Designing a nanobody against a bacterial dUTPase

The target was the dUTPase of Salicibibacter halophilus, an enzyme of the kind that hydrolyses dUTP to keep uracil out of DNA. The site lay mainly on helices, with a few loop residues alongside.

Target sequence: MERLQRRGGDLMDLQKLLETQRELDESIIEKHNLQGMDRLPFLFQALIVELGEVQNDWRGFKFWSNDPNPREGLLEEYVDVTHFFLSIAIHQGWEKALFLYEEQVDGAIEEVEAKEDVSETFIELNNMITESYMKRESEEKIISYTLPEYFFRMAWGVFLAIGKEAFGFTLEQVEEAYFEKNQVNHERQANGY

Starting nanobody: QVQLVESGGGLVQPGGSLRLSCAASGFTIRKNRMSWVRQAPGEGFEWVSSIGLLGRTYDGDSAKGRFTTSRDDAKNTLYLQMSNLQPEDTGVYYCATDLNFLPGEGYGSWGQGTQVTVSS

Numbering runs sequentially along each chain and follows no antibody scheme. The structures and the changes in binding were all predicted by computation, and none was checked by measurement.

At the start, the binder's CDR2 lay against an acidic helix bearing the target's Glu110, Glu111 and Glu113, while CDR3 reached a more hydrophobic surface around the target's Tyr150 and Met154. This design was the first running best.

Trial 1. With Gly52 to Ile and Leu102 to Ile, the binder was predicted to bind far less avidly. Its Gly52 had grazed the target's Glu110, and its Leu102 had rested against the target's Tyr145. The variant could not be placed reliably, so its contacts were unknown. A branched side chain replacing glycine may have crowded CDR2, and neither replacement was kept.

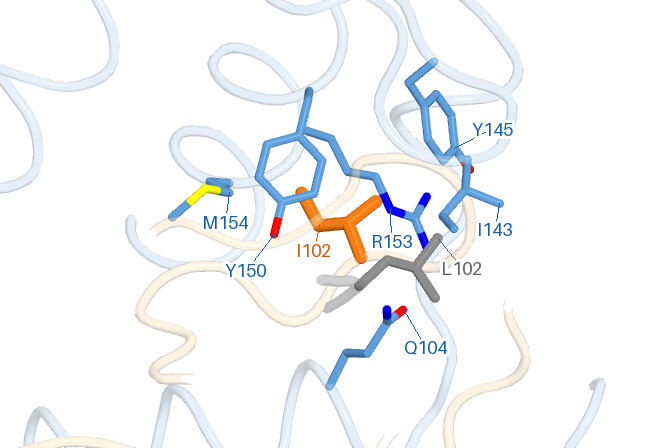
Leu102 to Ile, laid onto the earlier pose, with the old side chain gray, the new one orange, and target residues including Tyr145 and Met154 blue. Dashes in these pictures mark polar contacts in a single prediction; only those that persist from model to model count as bonds in the text.

Trial 2. Once Asn32 to Ser, Asn100 to Thr and Gly106 to Ala were made, the modelled grip was far tighter than the running best's. The binder's Thr100 settled against the target's Tyr150 and Met154, where Asn had made no lasting contact. Its Ala106 brushed the target's Ile142 and Tyr150, while position 32 stayed out of contact. The pose shifted, bringing the binder's Phe101 to the target's Met128. Better seating of CDR3 probably helped, and all three replacements were carried forward.

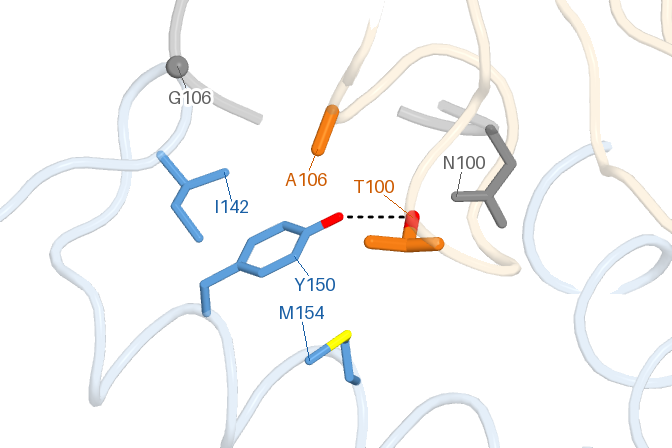
Asn100 to Thr and Gly106 to Ala near the target's Ile142, Tyr150 and Met154, with the old binder laid onto the new pose.

Trial 3. For the variant with Arg33 to Tyr, Leu53 to Arg and Leu102 to Phe, expected binding was stronger than the running best's. The salt bridge to the target's Glu111 passed from binder position 33 to Arg53, leaving Tyr33 without a stable partner. The binder's Phe102 kept leucine's contacts with the target's Gln104, Arg153 and Met154 and also reached Leu100 and Gly157. The ring plausibly filled that patch better, though its share of the gain was not isolated. This became the running best.

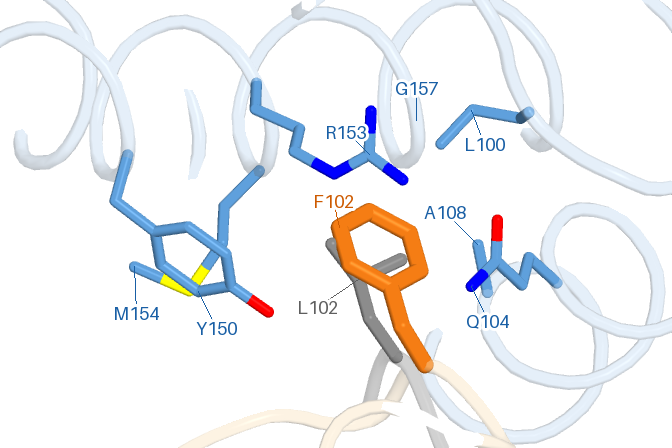
Leu102 to Phe among the target's Leu100, Gln104, Arg153, Met154 and Gly157.

Trial 4. With Arg53 to Leu, Thr100 to Asn and Pro103 to Val introduced, the computed affinity fell steeply. In the binder, Arg53 had paired with the target's Glu111, Thr100 had hydrogen-bonded to the target's Tyr150, and Pro103 had met the target's Glu103 and Gln104. No trustworthy pose emerged to show what went wrong, although losing proline may have loosened CDR3. The variant was dropped.

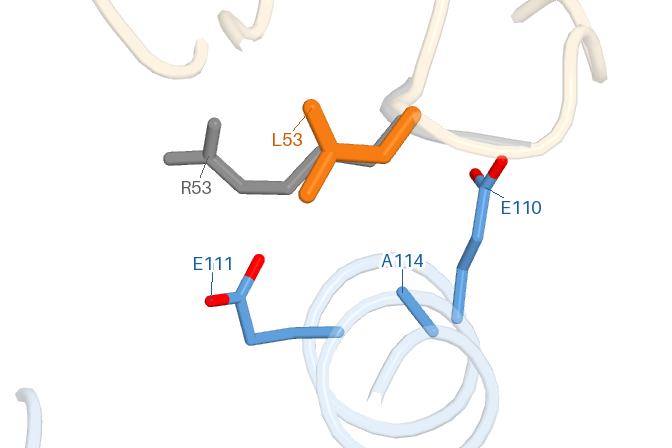
Arg53 to Leu, laid onto the earlier pose, beside the target's Glu110, Glu111 and Ala114.

Trial 5. With Arg53 to Lys and Phe101 to His, the binder was predicted to bind much less avidly. Its Lys53 lacked the salt bridge to the target's Glu111 and sat near the like-charged target Lys115. Its Phe101 had nestled among the target's Ala108, Glu111, Met128, Met154 and Val158, but His101 held none of them, perhaps being too polar for this largely greasy pocket. The pose shifted, and the running best stood.

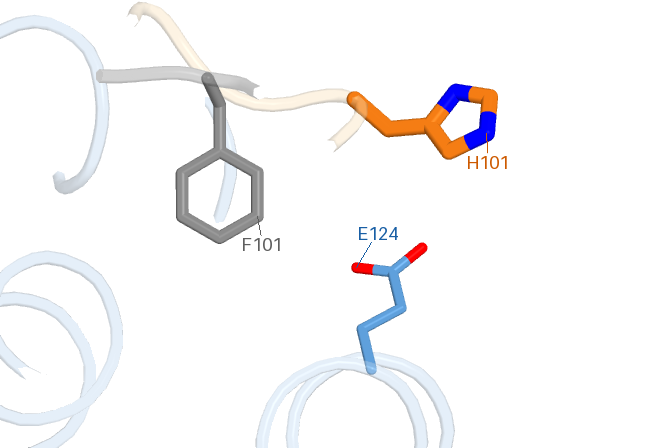
Phe101 to His with the target's Glu124, the old binder laid onto the new pose.

Trial 6. Once Phe101 to Tyr and Ala106 to Asn were made, the binder was expected to grip more tightly than the running best. Its Tyr101 kept the pocket contacts and added a hydrogen bond to the backbone of the target's Met154, so the hydroxyl may have anchored an already well-fitting ring. The binder's Asn106 lay more fully against the target's Ile143 than Ala had, and its Tyr33 engaged the target's Gly107 and Glu111. Both replacements were kept.

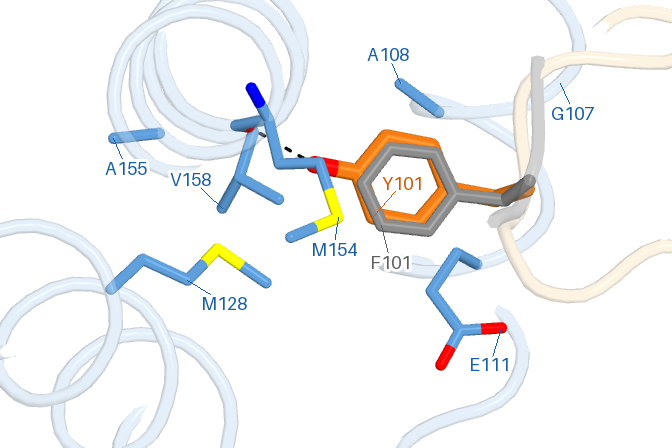
Phe101 to Tyr among the target's Ala108, Glu111, Met128, Met154 and Val158.

Trial 7. For the variant with Arg56 to Lys, Tyr101 to Leu and Asn106 to Met, predicted binding was far weaker than the running best's. At stake were the binder's Arg56 salt bridge to the target's Glu113, its ring in the pocket, and its Asn106 contact with the target's Ile143. The complex could not be modelled with confidence, so blaming the lost ring was only a guess. Nothing was retained.

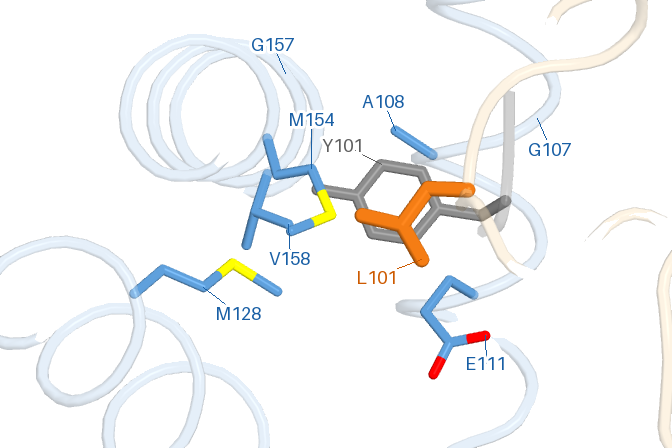
Tyr101 to Leu near the target's Ala108, Met128, Met154 and Val158.

Trial 8. With Arg53 to Leu, Asp98 to Gln and Asn106 to Ala introduced, the modelled affinity rose. The binder's Leu53 gave up the salt bridge to the target's Glu111, but escaped the nearby positive charge of Lys115 and leaned on Ala114. The binder's Tyr33 now hydrogen-bonded to the side chain of that glutamate, possibly compensating. Position 98 made no lasting contact either way, and Ala106 only skimmed the target. All three were carried forward. Arg53 to Leu had also featured in trial 4, so its value apparently depended on its company.

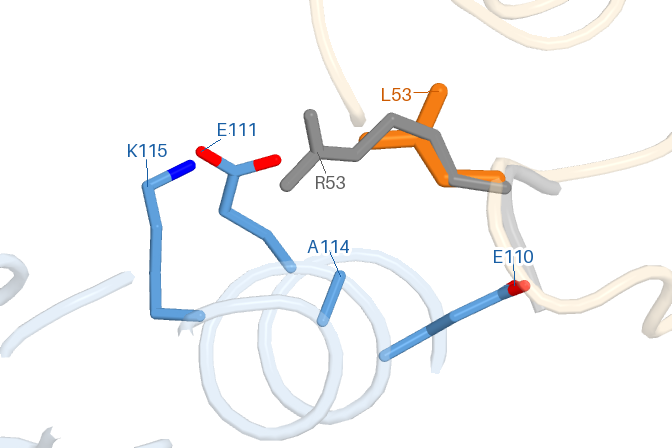
Arg53 to Leu beside the target's Glu110, Glu111, Ala114 and Lys115.

Trial 9. With Tyr58 to Phe and Phe102 to Tyr, the binder was expected to bind less avidly. Its Phe58 stayed against the helix but lost tyrosine's hydrogen bonds to the target's Glu110 and Asp106 backbone. Its Tyr102 kept the old contacts and gained hydrogen bonds to the backbone of the target's Arg153 and Gly157. Either the hydroxyl was worth more at 58, or burying one at 102 carried a cost. The pair was discarded.

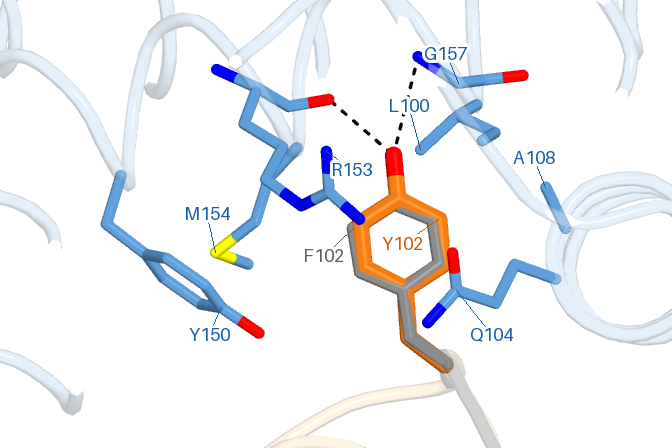
Phe102 to Tyr among the target's Leu100, Gln104, Arg153, Met154 and Gly157.

Trial 10. Once Tyr33 to Met, Tyr58 to Phe and Tyr101 to Ser were made, the predicted grip was looser than the running best's. The binder's Met33 lost the hydrogen bond to the target's Glu111, and its Phe58 again lacked tyrosine's bonds. Its Ser101 did bond to that glutamate but fell short of the target's Met128, Met154 and Val158, presumably leaving the pocket underfilled. None was kept.

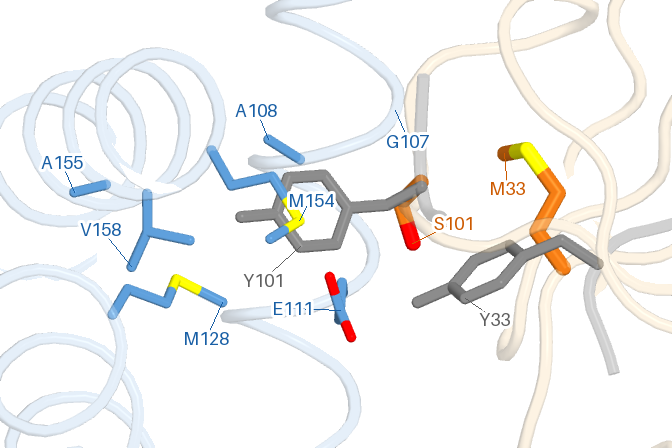
Tyr101 to Ser and Tyr33 to Met near the target's Gly107, Glu111, Met128 and Met154.

Trial 11. For the variant with Thr100 to Leu and Glu105 to Asn, computed binding was much weaker than the running best's. The binder's Thr100 had lain against the target's Tyr150 and Met154. Its Glu105 had formed a salt bridge with the target's Arg153 and hydrogen bonds with Gln104 and Tyr150. A shorter, neutral Asn would probably not sustain that network, but there was no dependable pose to confirm it. The variant was set aside.

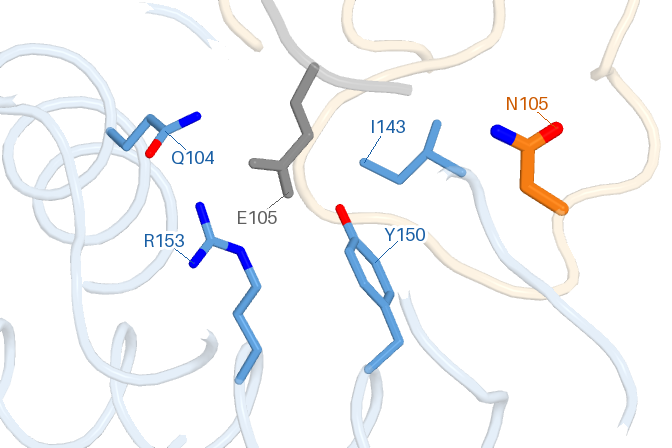
Glu105 to Asn, laid onto the earlier pose, near the target's Gln104, Ile143, Tyr150 and Arg153.

Trial 12. With Gly52 to Asp, Thr100 to Ser and Tyr101 to Gln introduced, the predicted affinity fell sharply. The binder's Asp52 put a negative charge beside the target's Glu110, and the backbone bonds to that glutamate from binder residues 53, 55 and 56 vanished, suggesting repulsion or crowding. Ser100 kept threonine's partners. Gln101 still bonded to the backbone of the target's Met154 but lost Met128 and Val158. The running best was unchanged.

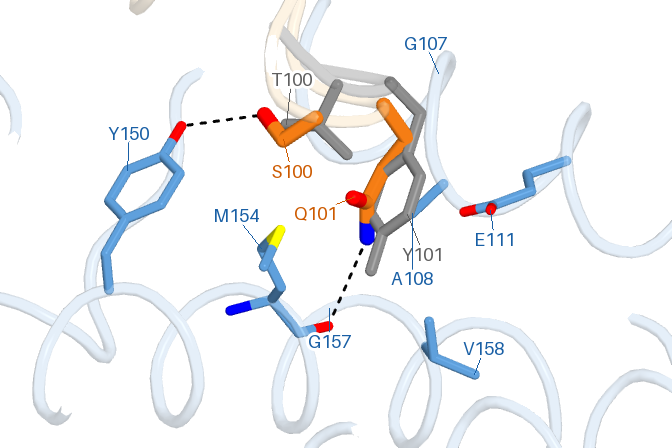
Tyr101 to Gln and Thr100 to Ser near the target's Ala108, Glu111, Tyr150 and Met154.

Trial 13. With Arg56 to Lys, Thr100 to Phe and Phe102 to Leu, the binder was modelled as binding less avidly. Its Lys56 preserved arginine's contacts, and its Phe100 added one with the target's Ile142. Its Leu102, however, no longer reached the target's Leu100, Met154 or Gly157. That mirrored trial 3 and again suggested a preference for the ring. These replacements were not kept.

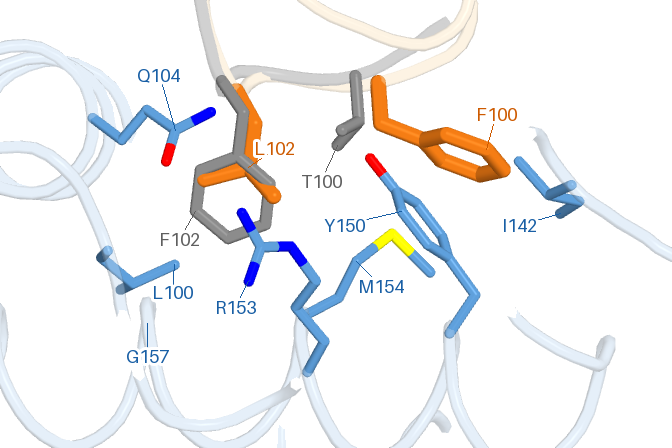
Phe102 to Leu and Thr100 to Phe near the target's Leu100, Ile142, Tyr150, Met154 and Gly157.

Trial 14. Once Gly52 to Ser and Leu99 to Ile were made, the expected grip was far looser than the running best's. The binder's Ser52 hydrogen-bonded to the target's Glu110, but the backbone bonds from its Leu53 and Leu54 were lost. Even a small side chain seemed to disturb this turn, consistent with the Ile and Asp variants. The binder's Ile99 also lost the target's Ile142 and only grazed Tyr150. Both were dropped.

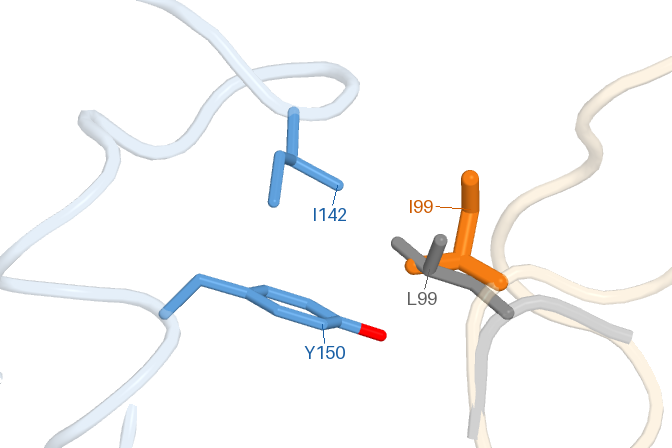
Leu99 to Ile near the target's Ile142 and Tyr150.

Trial 15. For the variant with Tyr33 to Thr, Tyr58 to Phe and Tyr101 to His, predicted binding was far weaker than the running best's. The binder's Thr33 kept a hydrogen bond to the target's Glu111, while its Phe58 lacked the hydroxyl's bonds. His101 stayed in the pocket this time but lost hold of the target's Met154. The contacts did not explain why this fared worse than trial 10, and the variant was discarded.

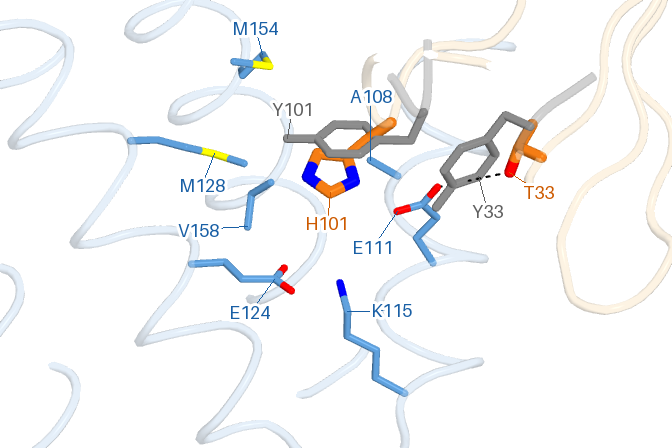
Tyr101 to His and Tyr33 to Thr near the target's Ala108, Glu111, Met128, Met154 and Val158.

Trial 16. With Leu54 to His, Thr100 to Val and Tyr101 to Ile introduced, the computed affinity fell a long way. The binder's His54 lost touch with the target's Glu113, its Val100 with the target's Met154, and its Ile101 with the target's Met128, Met154 and Val158. Some CDR2 backbone bonds to the target's Glu110 also went. Hydrophobicity without tyrosine's reach seemed insufficient at 101, though that replacement was not isolated. None was kept.

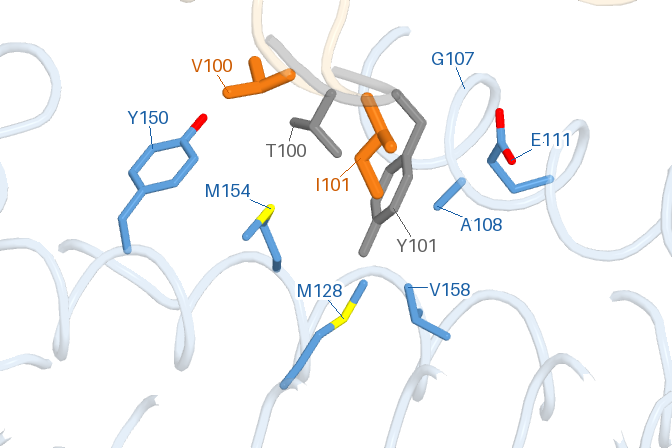
Tyr101 to Ile and Thr100 to Val near the target's Ala108, Met128, Tyr150, Met154 and Val158.

The overall best was the design from trial 8, with a confidently modelled interface and predicted binding far stronger than at the start. It differed from the starting nanobody at Ser32, Tyr33, Gln98, Thr100, Tyr101, Phe102 and Ala106.

Final design: QVQLVESGGGLVQPGGSLRLSCAASGFTIRKSYMSWVRQAPGEGFEWVSSIGLLGRTYDGDSAKGRFTTSRDDAKNTLYLQMSNLQPEDTGVYYCATQLTYFPGEAYGSWGQGTQVTVSS

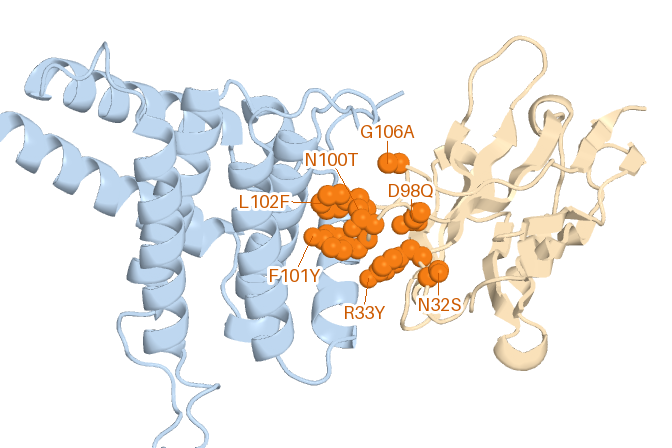
The whole final complex, with the target pale blue, the binder pale orange, and side chains that differ from the start as orange spheres.

Replacements always came in groups, so preferences at single positions remained inferences. On the acidic helix, the predictions favored a CDR2 turn whose backbone at binder residues 53 to 56 held the target's Glu110, with glycine at 52. They also favored the binder's Tyr58 bonding to the target's Asp106 and Glu110, and a positive side chain at 56 facing the target's Glu113. The target's Glu111 was adequately served by a hydrogen bond from the binder's Tyr33.

In CDR3, the predictions favored a large aromatic at 101, preferably Tyr, filling the pocket lined by the target's Met128, Met154 and Val158, and Phe at 102 reaching the target's Leu100 and Gly157. The binder's Thr100 against the target's Tyr150, its Pro103 beside the target's Gln104, and its acidic Glu105 opposite the target's Arg153 completed the interface. The changes to avoid, on these predictions, were adding a side chain at 52, removing the hydroxyl at 58, shrinking the rings at 101 or 102, and giving up the proline at 103 or the charge at 105.